Researcher: The target is tRNA (guanine(46)-N(7))-methyltransferase from Cytomitobacter: MTWTCGRSRKLKNNLAKNCEKNICNNENIRDVINNIPKEKKLCLDIGFGSGASVMQTLKDENTVVVGCEIFKPAILQTLMSVNDNSKVFLFMSFIDDLIKKIPSCSFDEIKMLCPDPWPKYKHRMRRCYNIYNFDLKIARILKGKGKFIMASDISEMTLNMVKLFDSPIFNIECNKYTDYDSCPHKTDYCRKGFRAGRDVNEMISIKAI

The starting antibody Fv, numbered sequentially along each chain, is: VH: EVQLVESGGGLVQPGGSLRLSCAASGFTFSKSNIHWVRQAPGKGLEWVGLISAKTGSAIYDPKFQDRATISADNSKNTAYLQMNSLRAEDTAVYYCARQTLDYLGYWGQGTLVTVSS VL: DIQMTQSPSSLSASVGDRVTITCRASRDIVEVLNWYQQKPGKAPKVLIYYADKLVEGVPSRFSGSGSGTDYTLTISSLQPEDFATYYCLQGLDYPWTFGQGTKVEIK

Co-folded model of the target and the binder:
């Protein structure tokens, strides 16, 4: 049963309160990561929104997802959608605050898919490419040969990220997708972008060591 | 070969100003972070700050924020440290260093600044 | 600011000795900890980064360990060229901060 059908303010508020205790405490992220079995593939999902990218990643049975999002209703929606809570750990935080608590070389893969462009949050959000030394902070928490995957239906966002990650630390591959069926990222934001006649531009940055 | 060469040290009176240069070669300067670290005679290492040559943004230890300026000129592959209102306590060897990941992988030889009346 | 407390401030040891230097951070620095060696009149040289990763070209007698707030540099068999001052540095958060240093002297 999908949670999205027939939502009401009352029901959402009650379920939100019941699920709120399942949001991980930011101070515990080291322990959360260290308790994940080493044979598991560990993926960080930055700004996972409604959780479509989280659910797609969890189709791989050997993968555990650590998620970071600031919009509490999206976190709660994602928690209610997950069947196996042992495979997902969601944190309510800006990534720049959380990253200082993450051990070095933790993740096999980091995803930032279709980050919400800020026309409606200009005074309240930092774009990730405005975080001081964001490329180096991502490099630190990636395992050797780990991947940072960024995609957006707003081409300027991906281009700016390519400029930021242009360094000897990363090997960069850029891809463009012109329709939903060819796009590997099956998120609502990608779908909306294709419906609006936009392309999805992807940067894959592989940590060189 | 990565090389960093500091210059501009010397004798300065208290209250004076100094501008140090860090000339870089053997790497892509415009994609790099350059740090300034100092060491008073017989004392330990002290981090002053850094410049991102890629973005032009600088970060300082708060104790220097009001009187230090760190900058970069990509056309000259050179980073700079401007210090004002010098005191005897600012007597030190000043090093520049290139950042690798989260450490300082390459260092210059240092330049001595002596603040004395 | 993250304070780094290094100990001992100095030690004397003989060639072949196992030497251990410790560094404590005022809060969890998630292993973003470097070790540097500095010989008199010379610039510092990095030995170890991310607490336990040996920089290429550094002799294997150097090793690092630790997590959270407590870190250790070990020299398994001290050599004459290891007579130097050693510094830890946290690179997690600004300002970056060094320990006070440990002077290793040969008996």
């Amino acid at each position: 049963m999908t949670w999205t059908c027939g939502r009401s303010r009352k029901l959402k508020n009650n379920l939100a309160k019941n699920c709120e205790k399942n949001i991980c405490n930011n101070e515990n992220i080291r322990d959360v990561i260290n308790n994940i079995p080493k044979e598991k593939k560990l993926c960080l999902d930055i700004g996972f929104g409604s959780g479509a990218s989280v659910m797609q990643t969890l189709k791989d049975e050997n993968t555990v997802v650590v998620g970071c999002e600031i919009f509490k209703p999206a976190i709660l929606q994602t928690l209610m959608s997950v069947n196996d809570n042992s495979k997902v750990f969601l944190f309510m935080s800006f990534i720049d605050d959380l990253i200082k608590k993450i051990p070095s070389c933790s993740f096999d893969e980091i995803k930032m898919l279709c980050p919400d462009p800020w026309p409606k949050y200009k005074h309240r959000m930092r774009r990730c490419y405005n975080i001081y030394n964001f490329d180096l902070k991502i490099a630190r928490i990636l395992k050797g040969k780990g991947k940072f995957i960024m995609a957006s239906d707003i081409s300027e966002m991906t281009l700016n990220m390519v400029k930021l990650f242009d360094s000897p630390i990363f090997n960069i591959e850029c891809n463009k997708y012109t329709d939903y069926d060819s796009c590997p990222h099956k998120t609502d934001y990608c779908r909306k972008g294709f419906r609006a006649g936009r392309d999805v531009n992807e940067m894959i940055s592989i940590k060189a060591i | 070969e990565v090389q960093l060469v500091e210059s501009g040290g010397g004798l300065v009176q208290p209250g004076g100003s100094l501008r140090l240069s860090c000339a870089a070669s053997g790497f892509t300067f415009s994609k790099s972070n350059i740090h300034w670290v100092r060491q008073a005679p017989g004392k330990g290492l002290e981090w002053v700050g850094l410049i991102s040559a890629k973005t032009g943004s600088a970060i300082y230890d708060p104790k220097f924020q009001d009187r230090a300026t760190i900058s970069a000129d990509n056309s000259k592959n050179t980073a700079y440290l401007q210090m004002n209102s010098l005191r005897a306590e600012d007597t030190a060897v000043y090093y520049c260093a290139r950042q690798t990941l989260d450490y300082l992988g390459y260092w210059g030889q240092g330049t001595l600044v002596t603040v004395s009346s | 600011d993250i304070q780094m407390t290094q100990s001992p401030s100095s030690l004397s040891a003989s060639v072949g000795d196992r030497v251990t230097i410790t560094c404590r951070a005022s809060r969890d620095i998630v292993e973003v900890l470097n070790w540097y060696q500095q010989k008199p009149g010379k610039a510092p040289k990095v030995l170890i980064y991310y607490a336990d990763k040996l920089v290429e070209g550094v002799p294997s007698r150097f090793s690092g360990s630790g997590s959270g707030t407590d870190y250790t540099l070990t020299i398994s068999s001290l050599q004459p060229e290891d007579f130097a001052t050693y510094y830890c540095l946290q690179g997690l958060d600004y300002p970056w901060t060094f320990g006070q240093g440990t002077k290793v002297e040969i008996k």

Modeller: The structures are computed, so every effect on binding is a prediction rather than a measurement.

Researcher: What does light-chain V30E do? The valine rests against target K101 and I102.

Modeller: It ranks far lower, and no reliable pose emerges. Despite the nearby lysine, a charged group probably suits this close packing poorly.

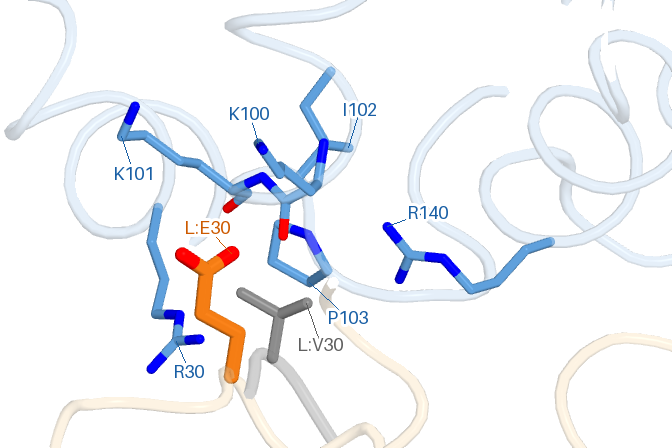
Light-chain V30E near target K101 and I102, with the old side chain gray, the new one orange and target residues blue. The close-ups each come from a single predicted structure, whose polar contacts are dashed; the description keeps to bonds found in a majority of the models.

Researcher: And light-chain D28N? The aspartate forms a salt bridge with target R30.

Modeller: The modelled interaction gets much weaker. Asparagine keeps no stable contact; since it is similar in size, the missing charge is the likely cause.

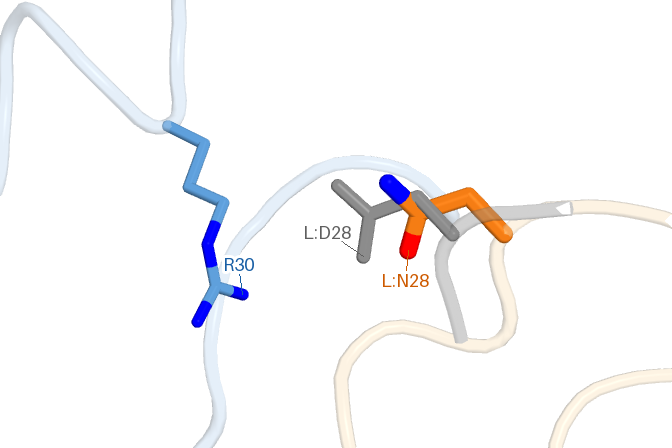
Light-chain D28N with target R30.

Researcher: Heavy-chain I51, in CDR-H2, has no lasting target contact. What about I51Y?

Modeller: That variant ranks lower. Tyrosine makes no contact either, so any explanation is indirect; perhaps the ring disturbs the loop.

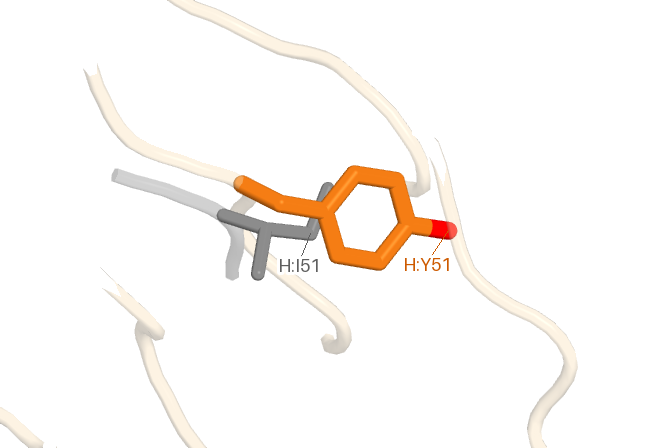
Heavy-chain I51Y, with no target residue close enough to draw.

Researcher: How does heavy-chain A58T + light-chain V55I fare? The alanine grazes target Y132, and the valine has no regular contact.

Modeller: It ranks higher and becomes the parent. The threonine still only grazes Y132 and the isoleucine stays off the target, so contacts don't explain the gain, and neither mutation can be credited alone.

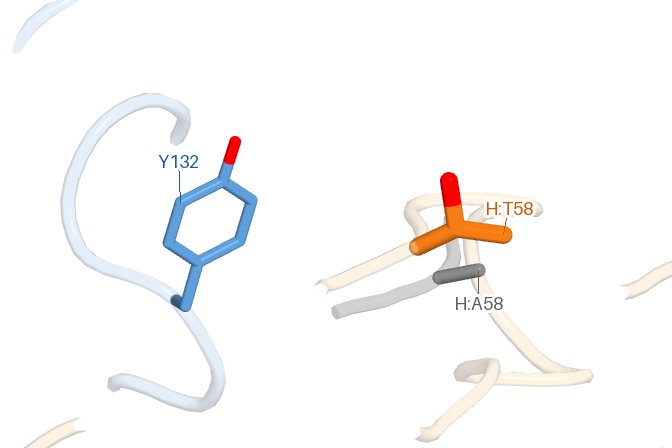
Heavy-chain A58T with target Y132.

Researcher: Light-chain V32 lies against target R140. What happens with V32I?

Modeller: The ranking is about level, so the parent stays. Isoleucine meets target L136 instead, in a different pose, perhaps trading one packing contact for a comparable one.

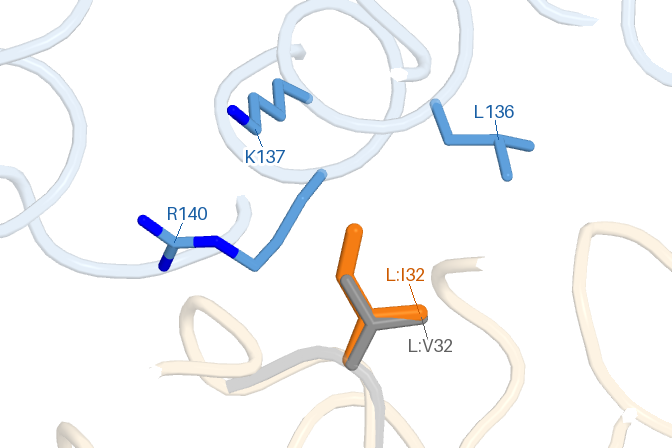
Light-chain V32I with target L136, K137 and R140, the old binder overlaid on the new pose.

Researcher: And light-chain V30Y? In this parent, the valine touches target K101, I102 and P103.

Modeller: The modelled interaction gets weaker. Tyrosine lies against target K100 and the pose shifts. Some contacts form, but heavy-chain N33 loses its hydrogen bond to target N133, and heavy-chain K54 its salt bridge to target D135. The ring may be too bulky for valine's place.

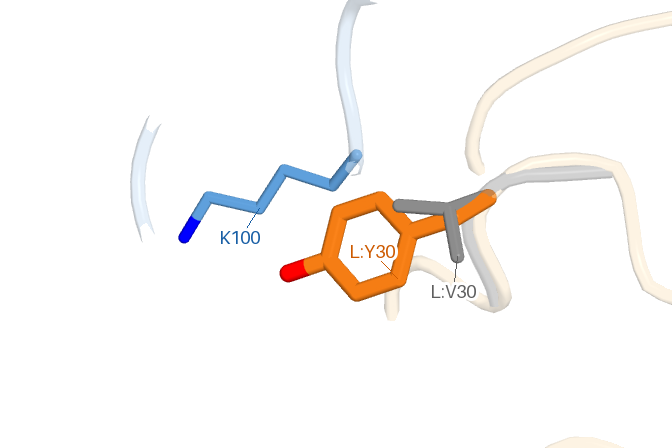
Light-chain V30Y with target K100, the old binder overlaid on the new pose.

Researcher: What about light-chain G91S, where the CDR-L3 glycine makes no consistent target contact?

Modeller: This ranks higher and is carried forward. Serine adds no target contact. It might steady the loop, being less flexible than glycine, but that is conjecture.

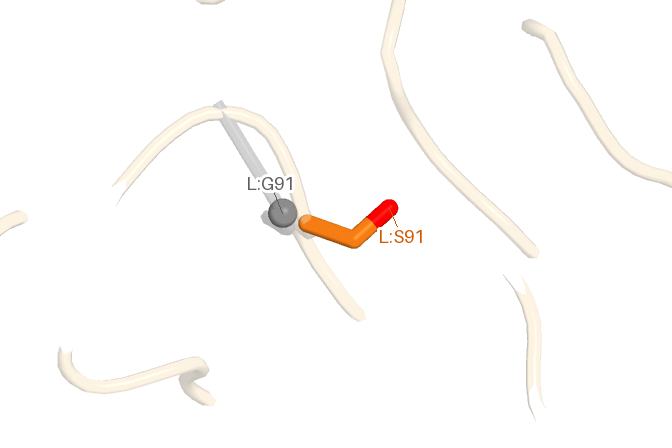
Light-chain G91S, with no target residue within drawing range.

Researcher: Heavy-chain N33 now just brushes target L136. How does N33R do?

Modeller: It ranks lower. Arginine packs against L136 and pairs with target D135, but heavy-chain K54 loses its own bridge to D135. Heavy-chain D102 also leaves target R140, and light-chain V30 leaves target I102. The new bridge seems to displace an existing one.

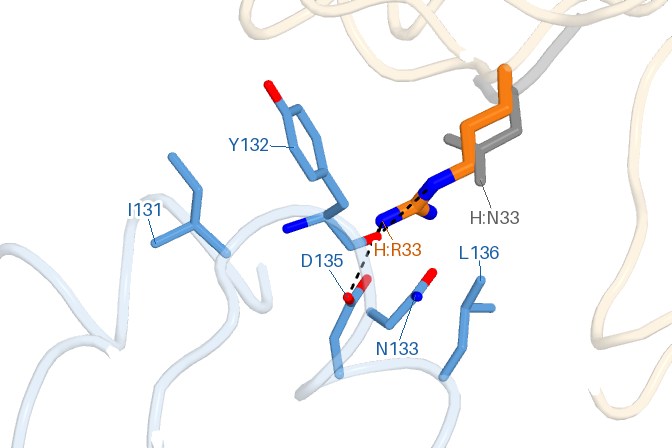
Heavy-chain N33R with target N133, D135 and L136.

Researcher: What does light-chain V30D do to the valine's site against target K101, I102 and P103?

Modeller: The variant ranks far lower, with no dependable pose. As with glutamate, the likely problem is a water-loving carboxylate replacing nonpolar packing.

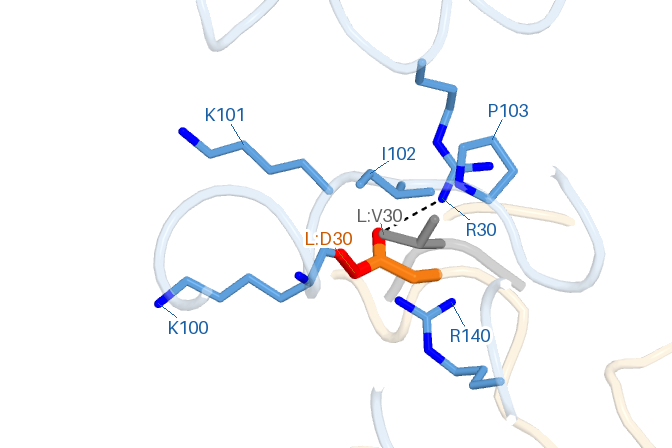
Light-chain V30D near target K101, I102 and P103.

Researcher: And heavy-chain I51H + light-chain V30I? The isoleucine is off the target, while the valine touches those same residues.

Modeller: The modelled interaction gets much weaker. The histidine makes no contact, and light-chain I30 meets target K100. Light-chain L92 loses K100, light-chain D28 loses target R30, and heavy-chain D102 loses target R140. Even an extra carbon may crowd position 30, though the histidine could be responsible too.

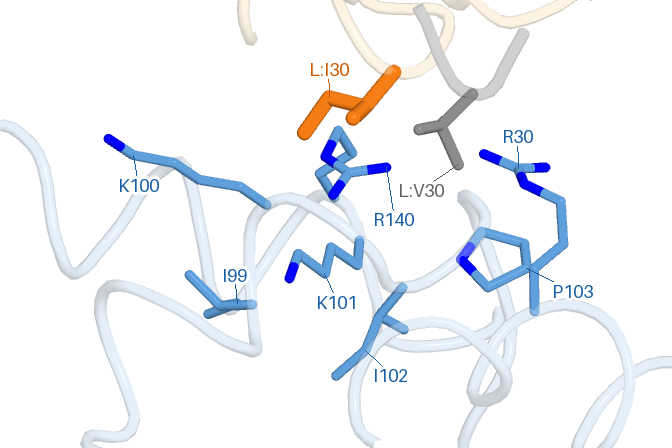
Light-chain V30I near target K100, K101, I102 and P103.

Researcher: What about heavy-chain I51W alone, at that same noncontacting position?

Modeller: It ranks lower, and tryptophan doesn't engage the target either. Every ring tried here appears in a lower-ranking variant, which suggests isoleucine supports the antibody's own structure.

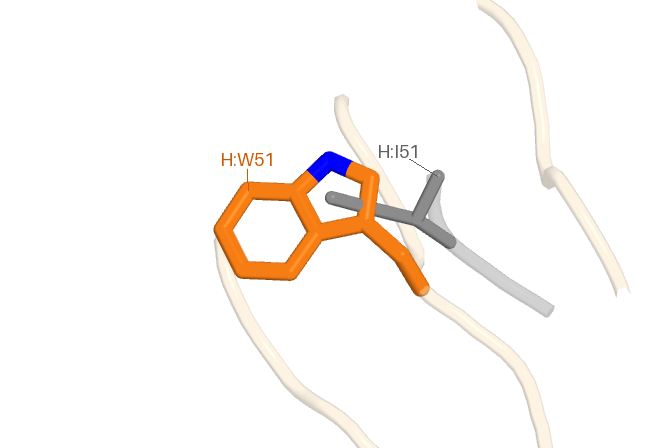
Heavy-chain I51W, with no target residue near enough to show.

Researcher: Heavy-chain L101, in CDR-H3, sits against target I169 and I209. What does L101K change?

Modeller: The ranking is essentially unchanged, and leucine stays. Lysine only skims I209, and light-chain Y50 loses target C105. The contacts don't explain why these losses are tolerated.

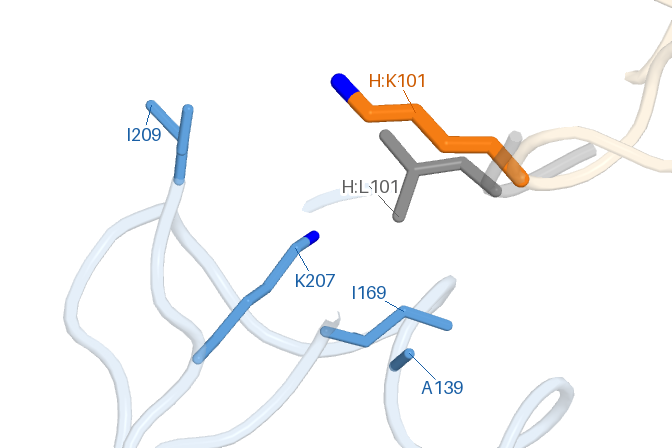
Heavy-chain L101K with target I169, K207 and I209.

Researcher: And light-chain E31D? The glutamate forms a salt bridge with target R30.

Modeller: The modelled interaction gets stronger, making this the new parent. Aspartate pairs with target R140 instead, and nestles against target S104, hydrogen-bonding to its side chain and backbone. The shorter side chain apparently places the charge among more partners, outweighing light-chain V30's lost contacts with target I102 and P103.

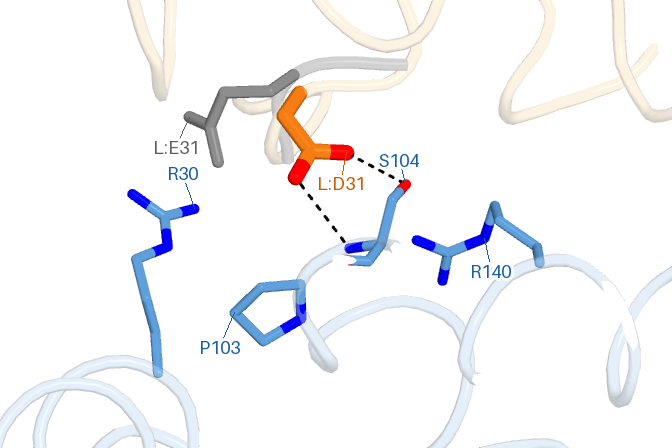
Light-chain E31D with target R30, S104 and R140.

Researcher: How about heavy-chain S57T + light-chain Y50S? The serine touches target Y132; the tyrosine covers target S104, C105 and R140.

Modeller: The pair ranks lower. Threonine keeps the Y132 contact, while the new serine offers only a hydrogen bond to S104. Light-chain K53 picks up C105, among other gains. Losing the broad ring is a plausible cause, though neither mutation is isolated.

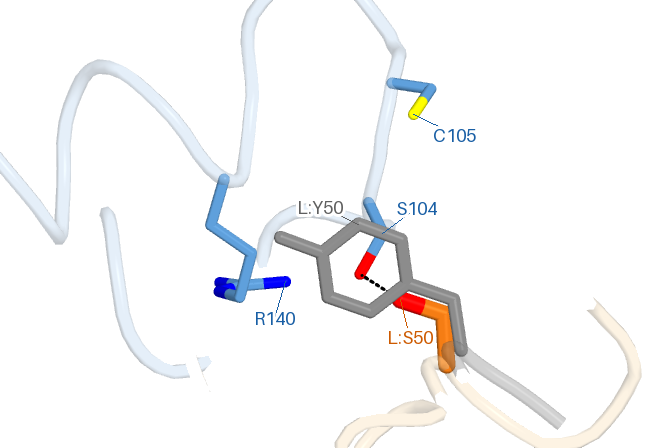
Light-chain Y50S with target S104, C105 and R140.

Researcher: And heavy-chain N33T + L101I? The asparagine lightly touches target N133 and L136, and the leucine contacts target I169 and I209.

Modeller: This variant ranks lower. Isoleucine adds target A139 and R140 to the leucine's contacts, but threonine only brushes L136, and light-chain D93 stops packing against target K100. Either mutation could be responsible; extra contacts don't guarantee a gain.

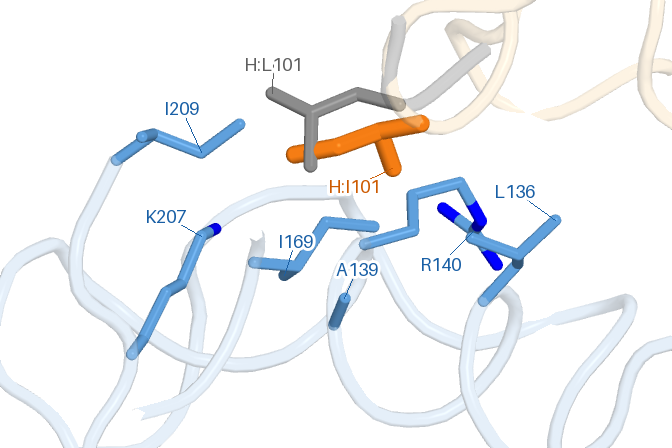
Heavy-chain L101I with target A139, R140, I169 and I209.

Researcher: What does light-chain V30D do in the current parent, where the valine touches only target K101?

Modeller: The modelled interaction gets much weaker. Aspartate sits against target K100 in a shifted pose. Light-chain D31 gains a bridge to target R30, but heavy-chain K31, K54 and D102 lose contacts with target S167, L164 and R140, respectively. Even with less packing to lose, the site seems to disfavor an acid.

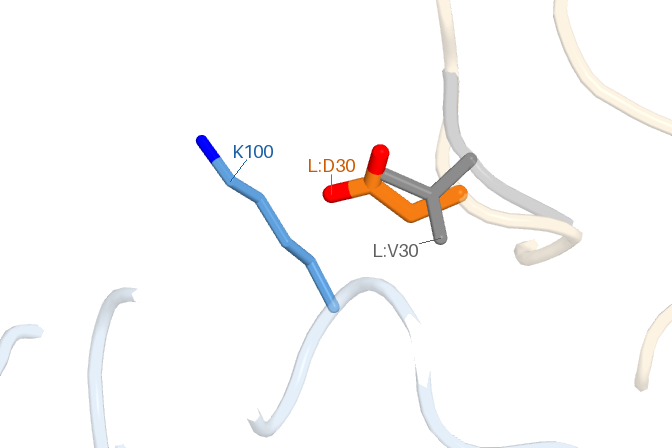
Light-chain V30D with target K100, the old binder overlaid on the new pose.

Researcher: Which design is best overall?

Modeller: The one carrying heavy-chain A58T and light-chain E31D + V55I + G91S. It ranks far higher than the start, with a confidently predicted interface: VH: EVQLVESGGGLVQPGGSLRLSCAASGFTFSKSNIHWVRQAPGKGLEWVGLISAKTGSTIYDPKFQDRATISADNSKNTAYLQMNSLRAEDTAVYYCARQTLDYLGYWGQGTLVTVSS VL: DIQMTQSPSSLSASVGDRVTITCRASRDIVDVLNWYQQKPGKAPKVLIYYADKLIEGVPSRFSGSGSGTDYTLTISSLQPEDFATYYCLQSLDYPWTFGQGTKVEIK

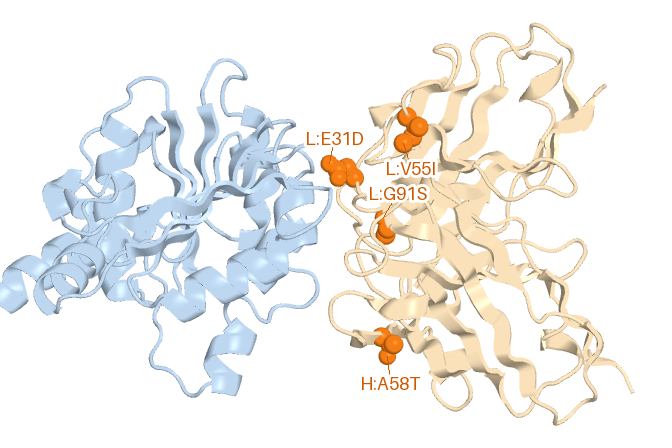
The final complex, with the target pale blue, the binder pale orange and side chains that differ from the start as orange spheres.

Researcher: What does this target want from a binder?

Modeller: The predictions favor well-placed complementary charges. Light-chain acids D28, D31 and D93 pair with target R30, R140 and K100, respectively, and aspartate suits position 31 better than glutamate. Heavy-chain lysines K31 and K54 pair with target D166 and D135.

For packing, they favor a small, nonpolar valine at light-chain 30 against target K101 and, less certainly, an aromatic ring at light-chain 50 over target S104, C105 and R140. Heavy-chain S57 and I59 rest against target Y132, and light-chain Y94 hydrogen-bonds to target N133. Light-chain 32 tolerates isoleucine and heavy-chain 101 lysine. Light-chain S91 and the pairing of heavy-chain T58 with light-chain I55 are favored for reasons the contacts don't reveal.

The predictions argue against acids or bulk at light-chain 30, neutralizing light-chain D28, aromatic rings at heavy-chain 51, and an arginine at heavy-chain 33 that appears to compete for target D135.